Editing a nanobody against a DUF2203 family protein

The target is a DUF2203 family protein from a Chloroflexota bacterium.

Target sequence, possibly a single domain of the protein: MREARLAAMPRHFSVEEANELLPELKVLLEQMLAARQRIVDGRKTWEPMMEKARGNGGGASGKQLFKDSDKIQVTLEQINEWGIIIKDVDTGLVDFPALRHGREVYLCWRLGEPHVEYWHEVDAGFAGRQPL

Starting nanobody binder, numbered sequentially along its chain: QVQLQESGGGLVQAGGSLRLSCAASGTTFSFYSMGWYRQAPGKEREFVATIILFDITFYADSVKGRFTISRDNAKNTVYLQMNSLKPEDTAVYYCAVRRRFSEPPAYWGQGTQVTVSS

All structures and binding outcomes here are computational predictions, and none comes from an assay.

Q: The first step edits the binder at F54Y in CDR2 and F101R in CDR3. What happens?

A: The pair is predicted to be deleterious, so the starting design remains the incumbent, the best so far. There, binder F54 rests against target R36, I72 and V89, while F101 lies against target M50, L65, F66 and S69. Both edits add polarity at largely greasy sites, but the variant cannot be placed reliably, and neither edit can be singled out.

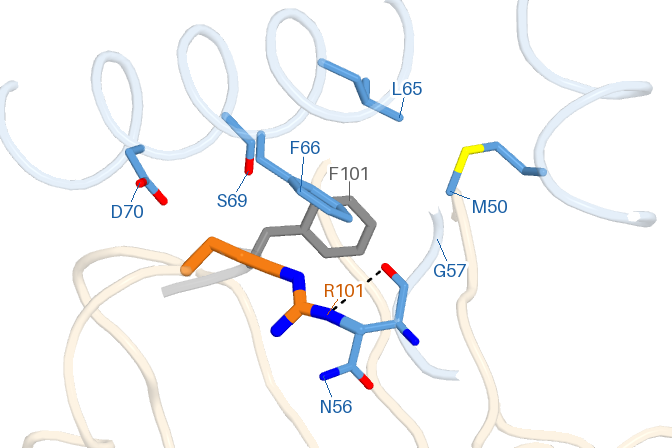
F101R near target M50, L65, F66 and S69, with the old side chain gray, the new one orange and target residues blue. Dashes in these pictures mark polar contacts in a single prediction; only those that persist from model to model count as bonds in the text.

Q: How do I56V and F58I, both in CDR2, compare?

A: They are predicted to be neutral and are not kept. Binder I56 meets target I39 and W46, whereas the shorter valine only grazes target R43. Binder position 58 keeps target M50 and swaps L65 for W46. Binder D55 gains a salt bridge to target R36 as F54 leaves target R36 and I72, so gains and losses may cancel.

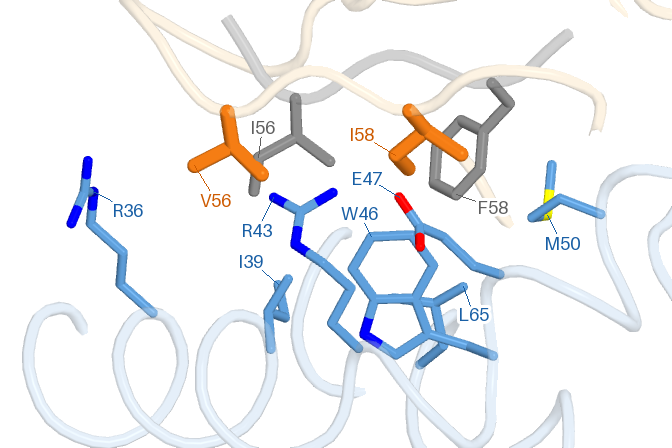
I56V and F58I with target I39, R43, W46, M50 and L65.

Q: What about F101Y with P105A in CDR3?

A: The prediction is neutral, and the incumbent stays. The tyrosine retains target M50 and F66 and the backbone hydrogen bond to D70, but loses L65 and S69. Neither residue at binder position 105 contacts the target steadily. Binder F47 reaches target M50 and binder K64 pairs with target E47, perhaps compensating.

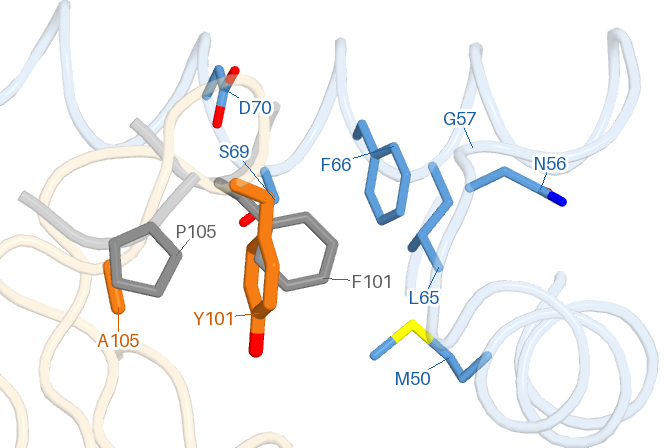
F101Y and P105A, with target M50, L65, F66, S69 and D70.

Q: What does F54Y do alone?

A: It is predicted to be deleterious and is dropped. No dependable binding arrangement emerges. The added hydroxyl may fit poorly where the binder's ring meets target R36, I72 and V89, though that is an inference. This edit could by itself account for the first step's result.

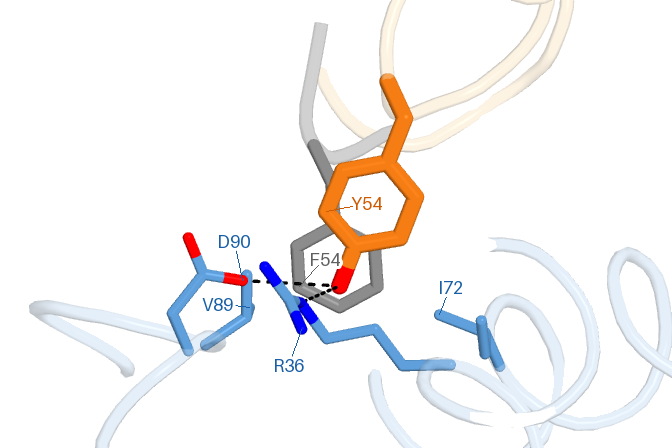
F54Y beside target R36, I72, V89 and D90.

Q: The next step combines S33G in CDR1 with T57P in CDR2. How does it fare?

A: This combination is predicted to be neutral and is set aside. Binder position 33 has no lasting target contact either way. Nor does T57, but P57 forms a backbone hydrogen bond to target R43. Binder F54 also reaches target M32, and binder K64 pairs with target E47. Extra contacts evidently do not guarantee a predicted gain.

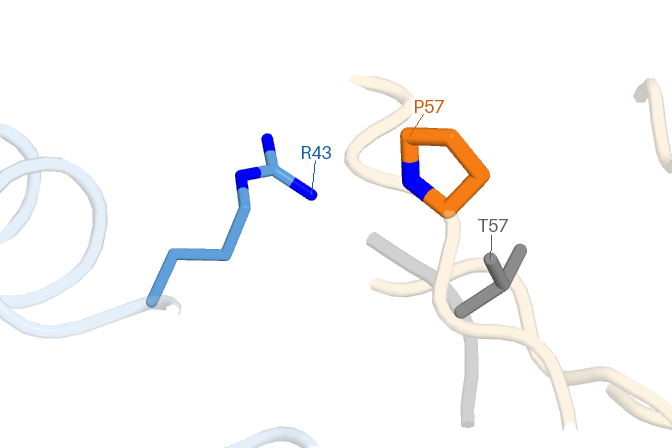
T57P beside target R43.

Q: And F54Y together with R98N in CDR3?

A: A deleterious effect is predicted, leaving the incumbent in place. Binder R98 only brushes target G55 and Q73, and the variant's placement is uncertain. Since F54Y is unfavorable alone, this says little about the asparagine beyond its not rescuing the design.

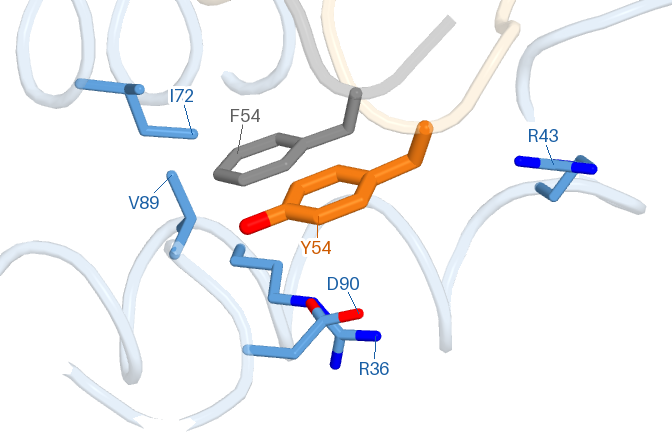
F54Y with target R36, R43, I72, V89 and D90.

Q: What follows from Y32R in CDR1?

A: It is predicted to be neutral and is not adopted. Binder Y32 lightly touches target Q73 and E77. Arginine could pair with that glutamate, but here it only skims Q73. A backbone hydrogen bond from binder T57 to target R43 appears without changing the verdict.

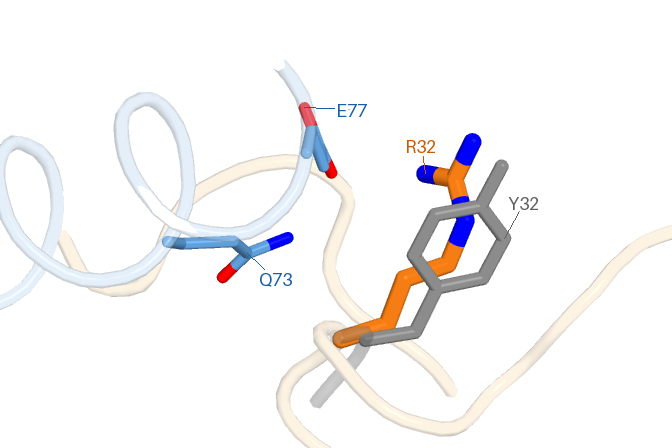
Y32R near target Q73 and E77.

Q: How does R98L in CDR3 fare?

A: The edit is predicted to be neutral, with some doubt, because the variant has no trustworthy modelled position on the target. Binder R98 makes only glancing contact with target G55 and Q73, so there may be little to lose. The incumbent is unchanged.

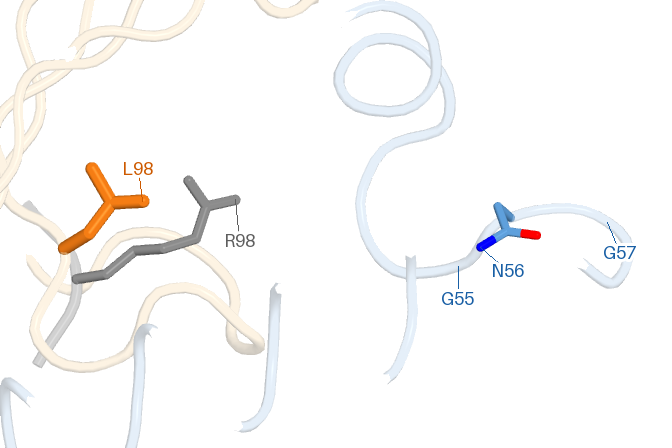
R98L near target G55, N56 and G57.

Q: What if CDR2 takes F54E and F58I?

A: The prediction is neutral, so neither is kept. Binder E54 gives up the ring's contacts and sits near the like-charged target D90, while I58 meets target W46 instead of M50 and L65. Possibly offsetting this, binder L53 and D55 engage target R36, and binder T57 bonds through its backbone to target R43. The contacts do not settle why glutamate is tolerated in this pair when tyrosine is not.

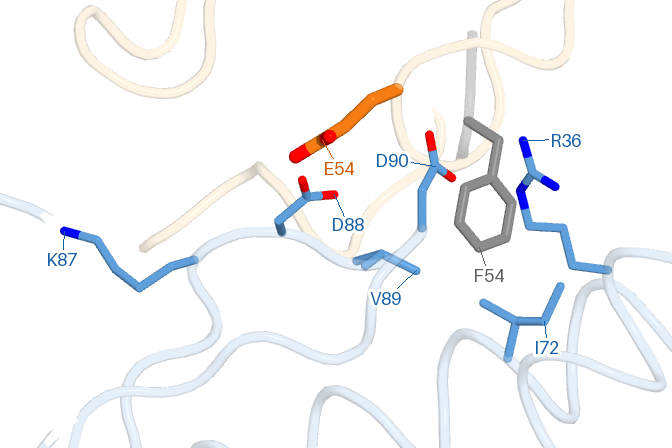
F54E among target R36, I72, V89 and D90.

Q: What comes of S30R in CDR1 with T57P in CDR2?

A: The pair is predicted to be beneficial, and both edits enter the new incumbent. Binder S30 has no stable contact, but the longer arginine hydrogen-bonds to the backbone of I86, in a target strand. Binder P57 only brushes target R43 and E47. The binder shifts, bringing its F47, F54 and A60 against target M50, M32 and E51, respectively. T57P was neutral alongside S33G, which hints at a role for R30, but neither edit is tested alone.

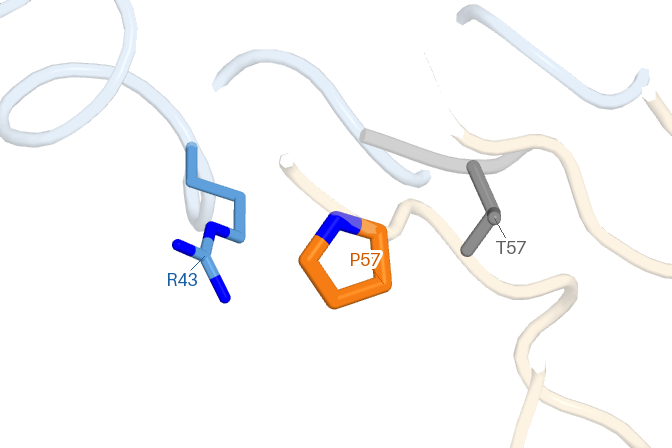
T57P next to target R43.

Q: On this incumbent, what do R99G and F101L do in CDR3?

A: They are predicted to be deleterious and are discarded. In the incumbent, binder R99 makes a backbone hydrogen bond to target Q73, and F101 lies against target W46, M50, L65, F66 and S69. The variant cannot be positioned with confidence. Glycine may loosen the loop, but the two edits' effects cannot be separated.

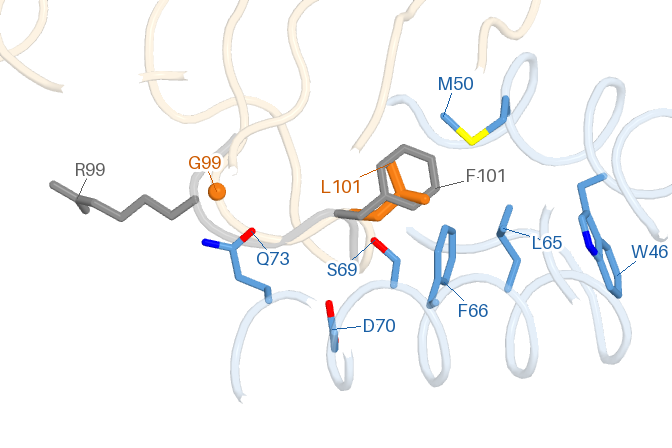
R99G and F101L with target W46, M50, F66 and Q73.

Q: And R100S with F101L?

A: This pair is also predicted to be deleterious and is not kept. Binder R100 rests against target D70 and Q73 and forms a salt bridge with E77. Serine has neither the reach nor the charge for that acidic stretch of helix. This is a plausible cause, though F101L comes with it and the modelled complex is unreliable.

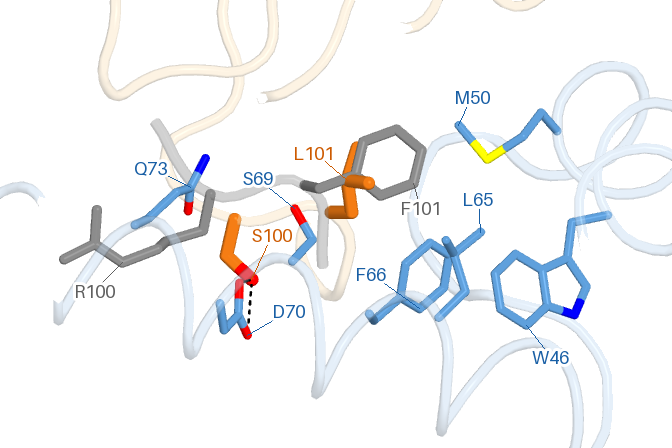
R100S and F101L with target M50, F66, D70 and Q73.

Q: What is the effect of L53H in CDR2 with S102N in CDR3?

A: The predicted effect is deleterious, and the incumbent stands. Binder L53 nestles against target I72, Q73 and L76. Histidine keeps I72 and hydrogen-bonds to target S69, but leaves the other two. Binder N102 still touches target F66, yet lacks the serine's hydrogen bond to D70. Either loss could matter, and a new salt bridge from binder R100 to target D70 apparently does not make up for them.

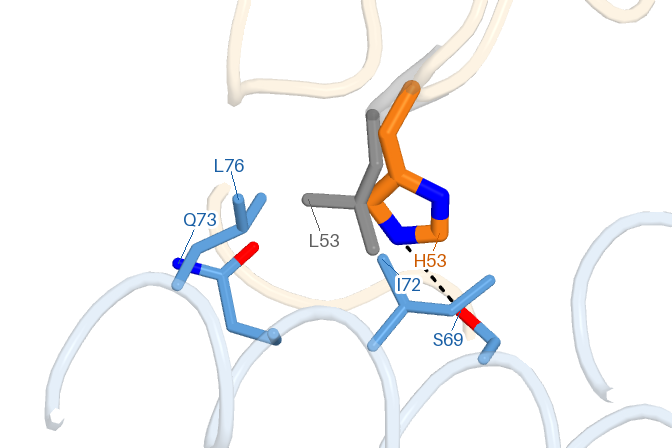
L53H with target S69, I72, Q73 and L76.

Q: What about L53K by itself?

A: It is predicted to be strongly deleterious and is rejected. No credible arrangement of the complex is found. Lysine would put a charge where the binder's leucine covers the hydrophobic target residues I72 and L76. Together with the histidine variant, this suggests that position 53 needs a nonpolar side chain.

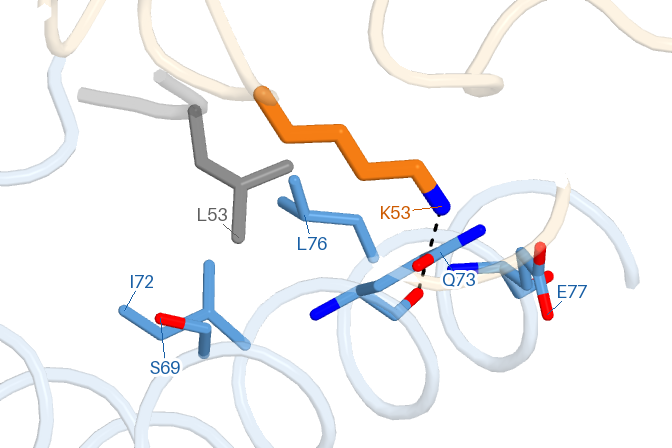
L53K near target I72, Q73, L76 and E77.

Q: How do Y32H in CDR1 and F101P in CDR3 fare?

A: They are predicted to be neutral and are not carried forward. Binder H32, like the tyrosine, barely reaches the target. Binder P101 touches target S69 and D70, giving up W46, M50, L65 and F66, and binder F31 loses its backbone hydrogen bond to target Q73. The contacts do not explain why this costs so little, but a large ring at 101 seems dispensable.

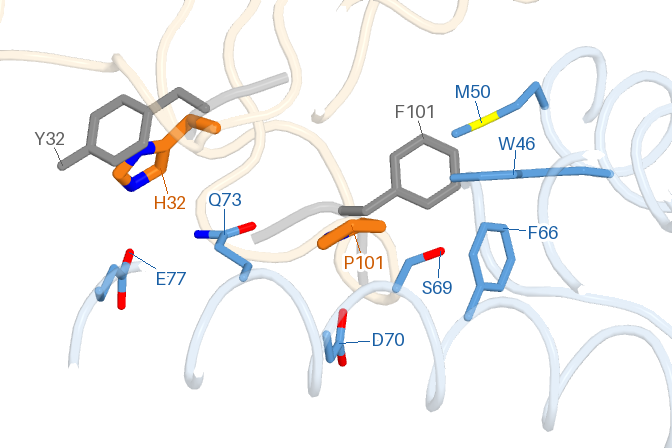
Y32H and F101P with target F66, S69, D70, Q73 and E77.

Q: What does F58G in CDR2 do?

A: It is predicted to be strongly beneficial and gives the new incumbent. Binder F58 lies against target R43, W46, E47 and M50, whereas glycine only grazes W46 and E47. However, binder T50 now meets target W46 and M50, and binder I52 meets W46, even as binder F54 leaves target M32, R36 and I72. Removing the side chain probably lets this target helix settle against neighboring binder residues. The still bulky isoleucine gave no gain in earlier pairs, which fits that reading.

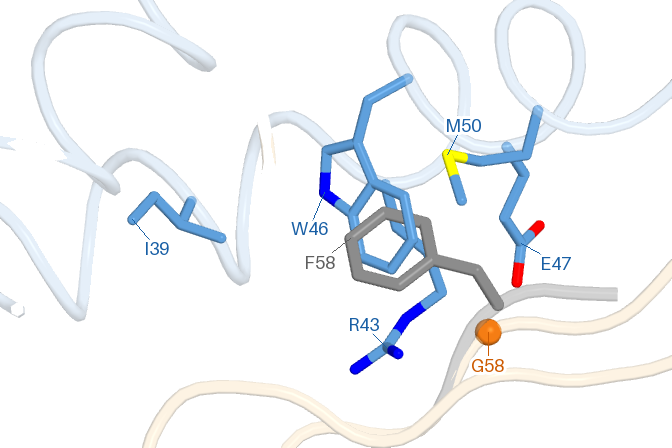
F58G with target R43, W46, E47 and M50.

Q: With G58 in place, what do Y32R and F101L do together?

A: The prediction is beneficial, and both join the incumbent. Binder R32 turns a faint contact into a salt bridge with target E77. Binder L101 keeps target F66 and the backbone hydrogen bond to D70, while releasing W46, M50 and S69. Binder L53 reaches target S69, and binder F54 moves from target I86 and V89 to M32 and A35, as binder D55 loses its salt bridge to target R36. Y32R was neutral on the starting design and F101L appeared in two deleterious pairs, so context seems to matter, and neither earns sole credit.

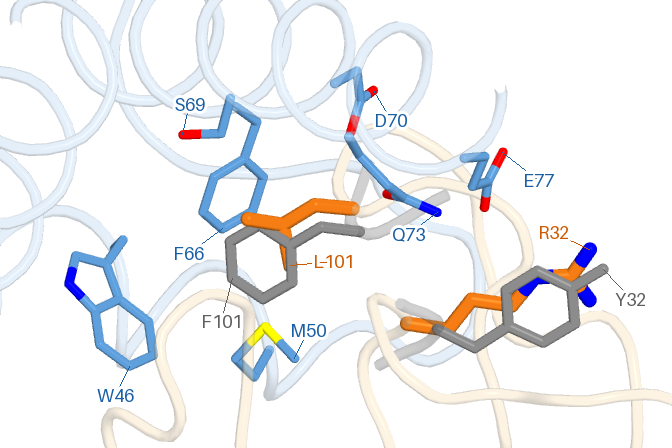
Y32R and F101L with target F66, D70, Q73 and E77.

Q: What happens with R99Q and S102K in CDR3?

A: The pair is predicted to be deleterious, so the incumbent holds. Binder Q99 preserves the backbone hydrogen bond to target Q73. Binder K102 still touches target F66, but the serine's backbone and side-chain hydrogen bonds to D70 vanish. CDR2 contacts also rearrange, with binder T50 leaving target W46. Losing the D70 bonds is a likely cause, echoing S102N, although neither edit at 102 is isolated.

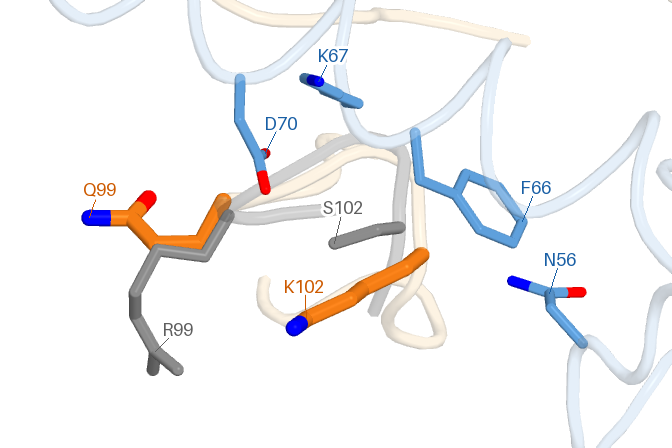
R99Q and S102K with target F66, K67 and D70.

The best design overall carries S30R, Y32R, T57P, F58G and F101L. It is predicted to bind far better than the starting design, with a confidently modelled interface.

Final sequence: QVQLQESGGGLVQAGGSLRLSCAASGTTFRFRSMGWYRQAPGKEREFVATIILFDIPGYADSVKGRFTISRDNAKNTVYLQMNSLKPEDTAVYYCAVRRRLSEPPAYWGQGTQVTVSS

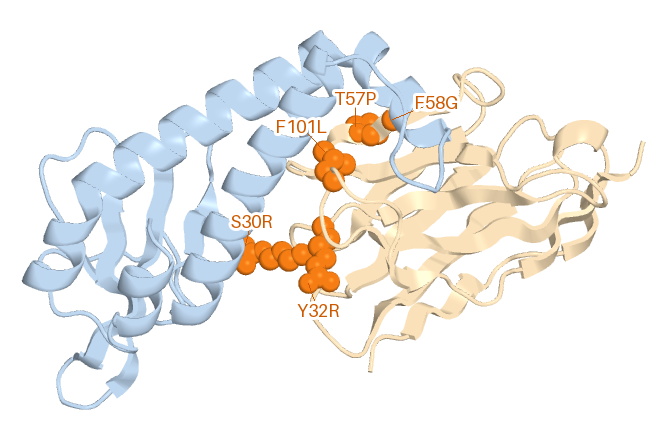
The final complex, with the target pale blue, the binder pale orange and side chains that differ from the start as orange spheres.

The predictions favor hydrophobic cover for the target's helices. Binder F31 meets target L76, L53 meets target S69 and I72, and F54 meets target M32, A35, R36 and I39. Binder I52 and I56 also cover target I39. Glycine at binder position 58 appears to make room for binder T50 and I52 against target W46, while binder F47 rests on target M50. At binder position 101, leucine is enough to meet target F66.

Along the polar parts, the predictions favor arginines at binder positions 32 and 100 to pair with target E77, and a small serine at 102 to hydrogen-bond with target D70. Binder R30 reaches target N80, binder K64 pairs with target E47, and backbone hydrogen bonds link binder P57, R99 and L101 to target R43, Q73 and D70, respectively.

The predictions argue most clearly against lysine at binder position 53, tyrosine at 54 and a bulky ring at 58. More tentatively, since the evidence comes from paired edits, they favor avoiding histidine at 53, glycine at 99, loss of the charge at 100 and a larger side chain at 102.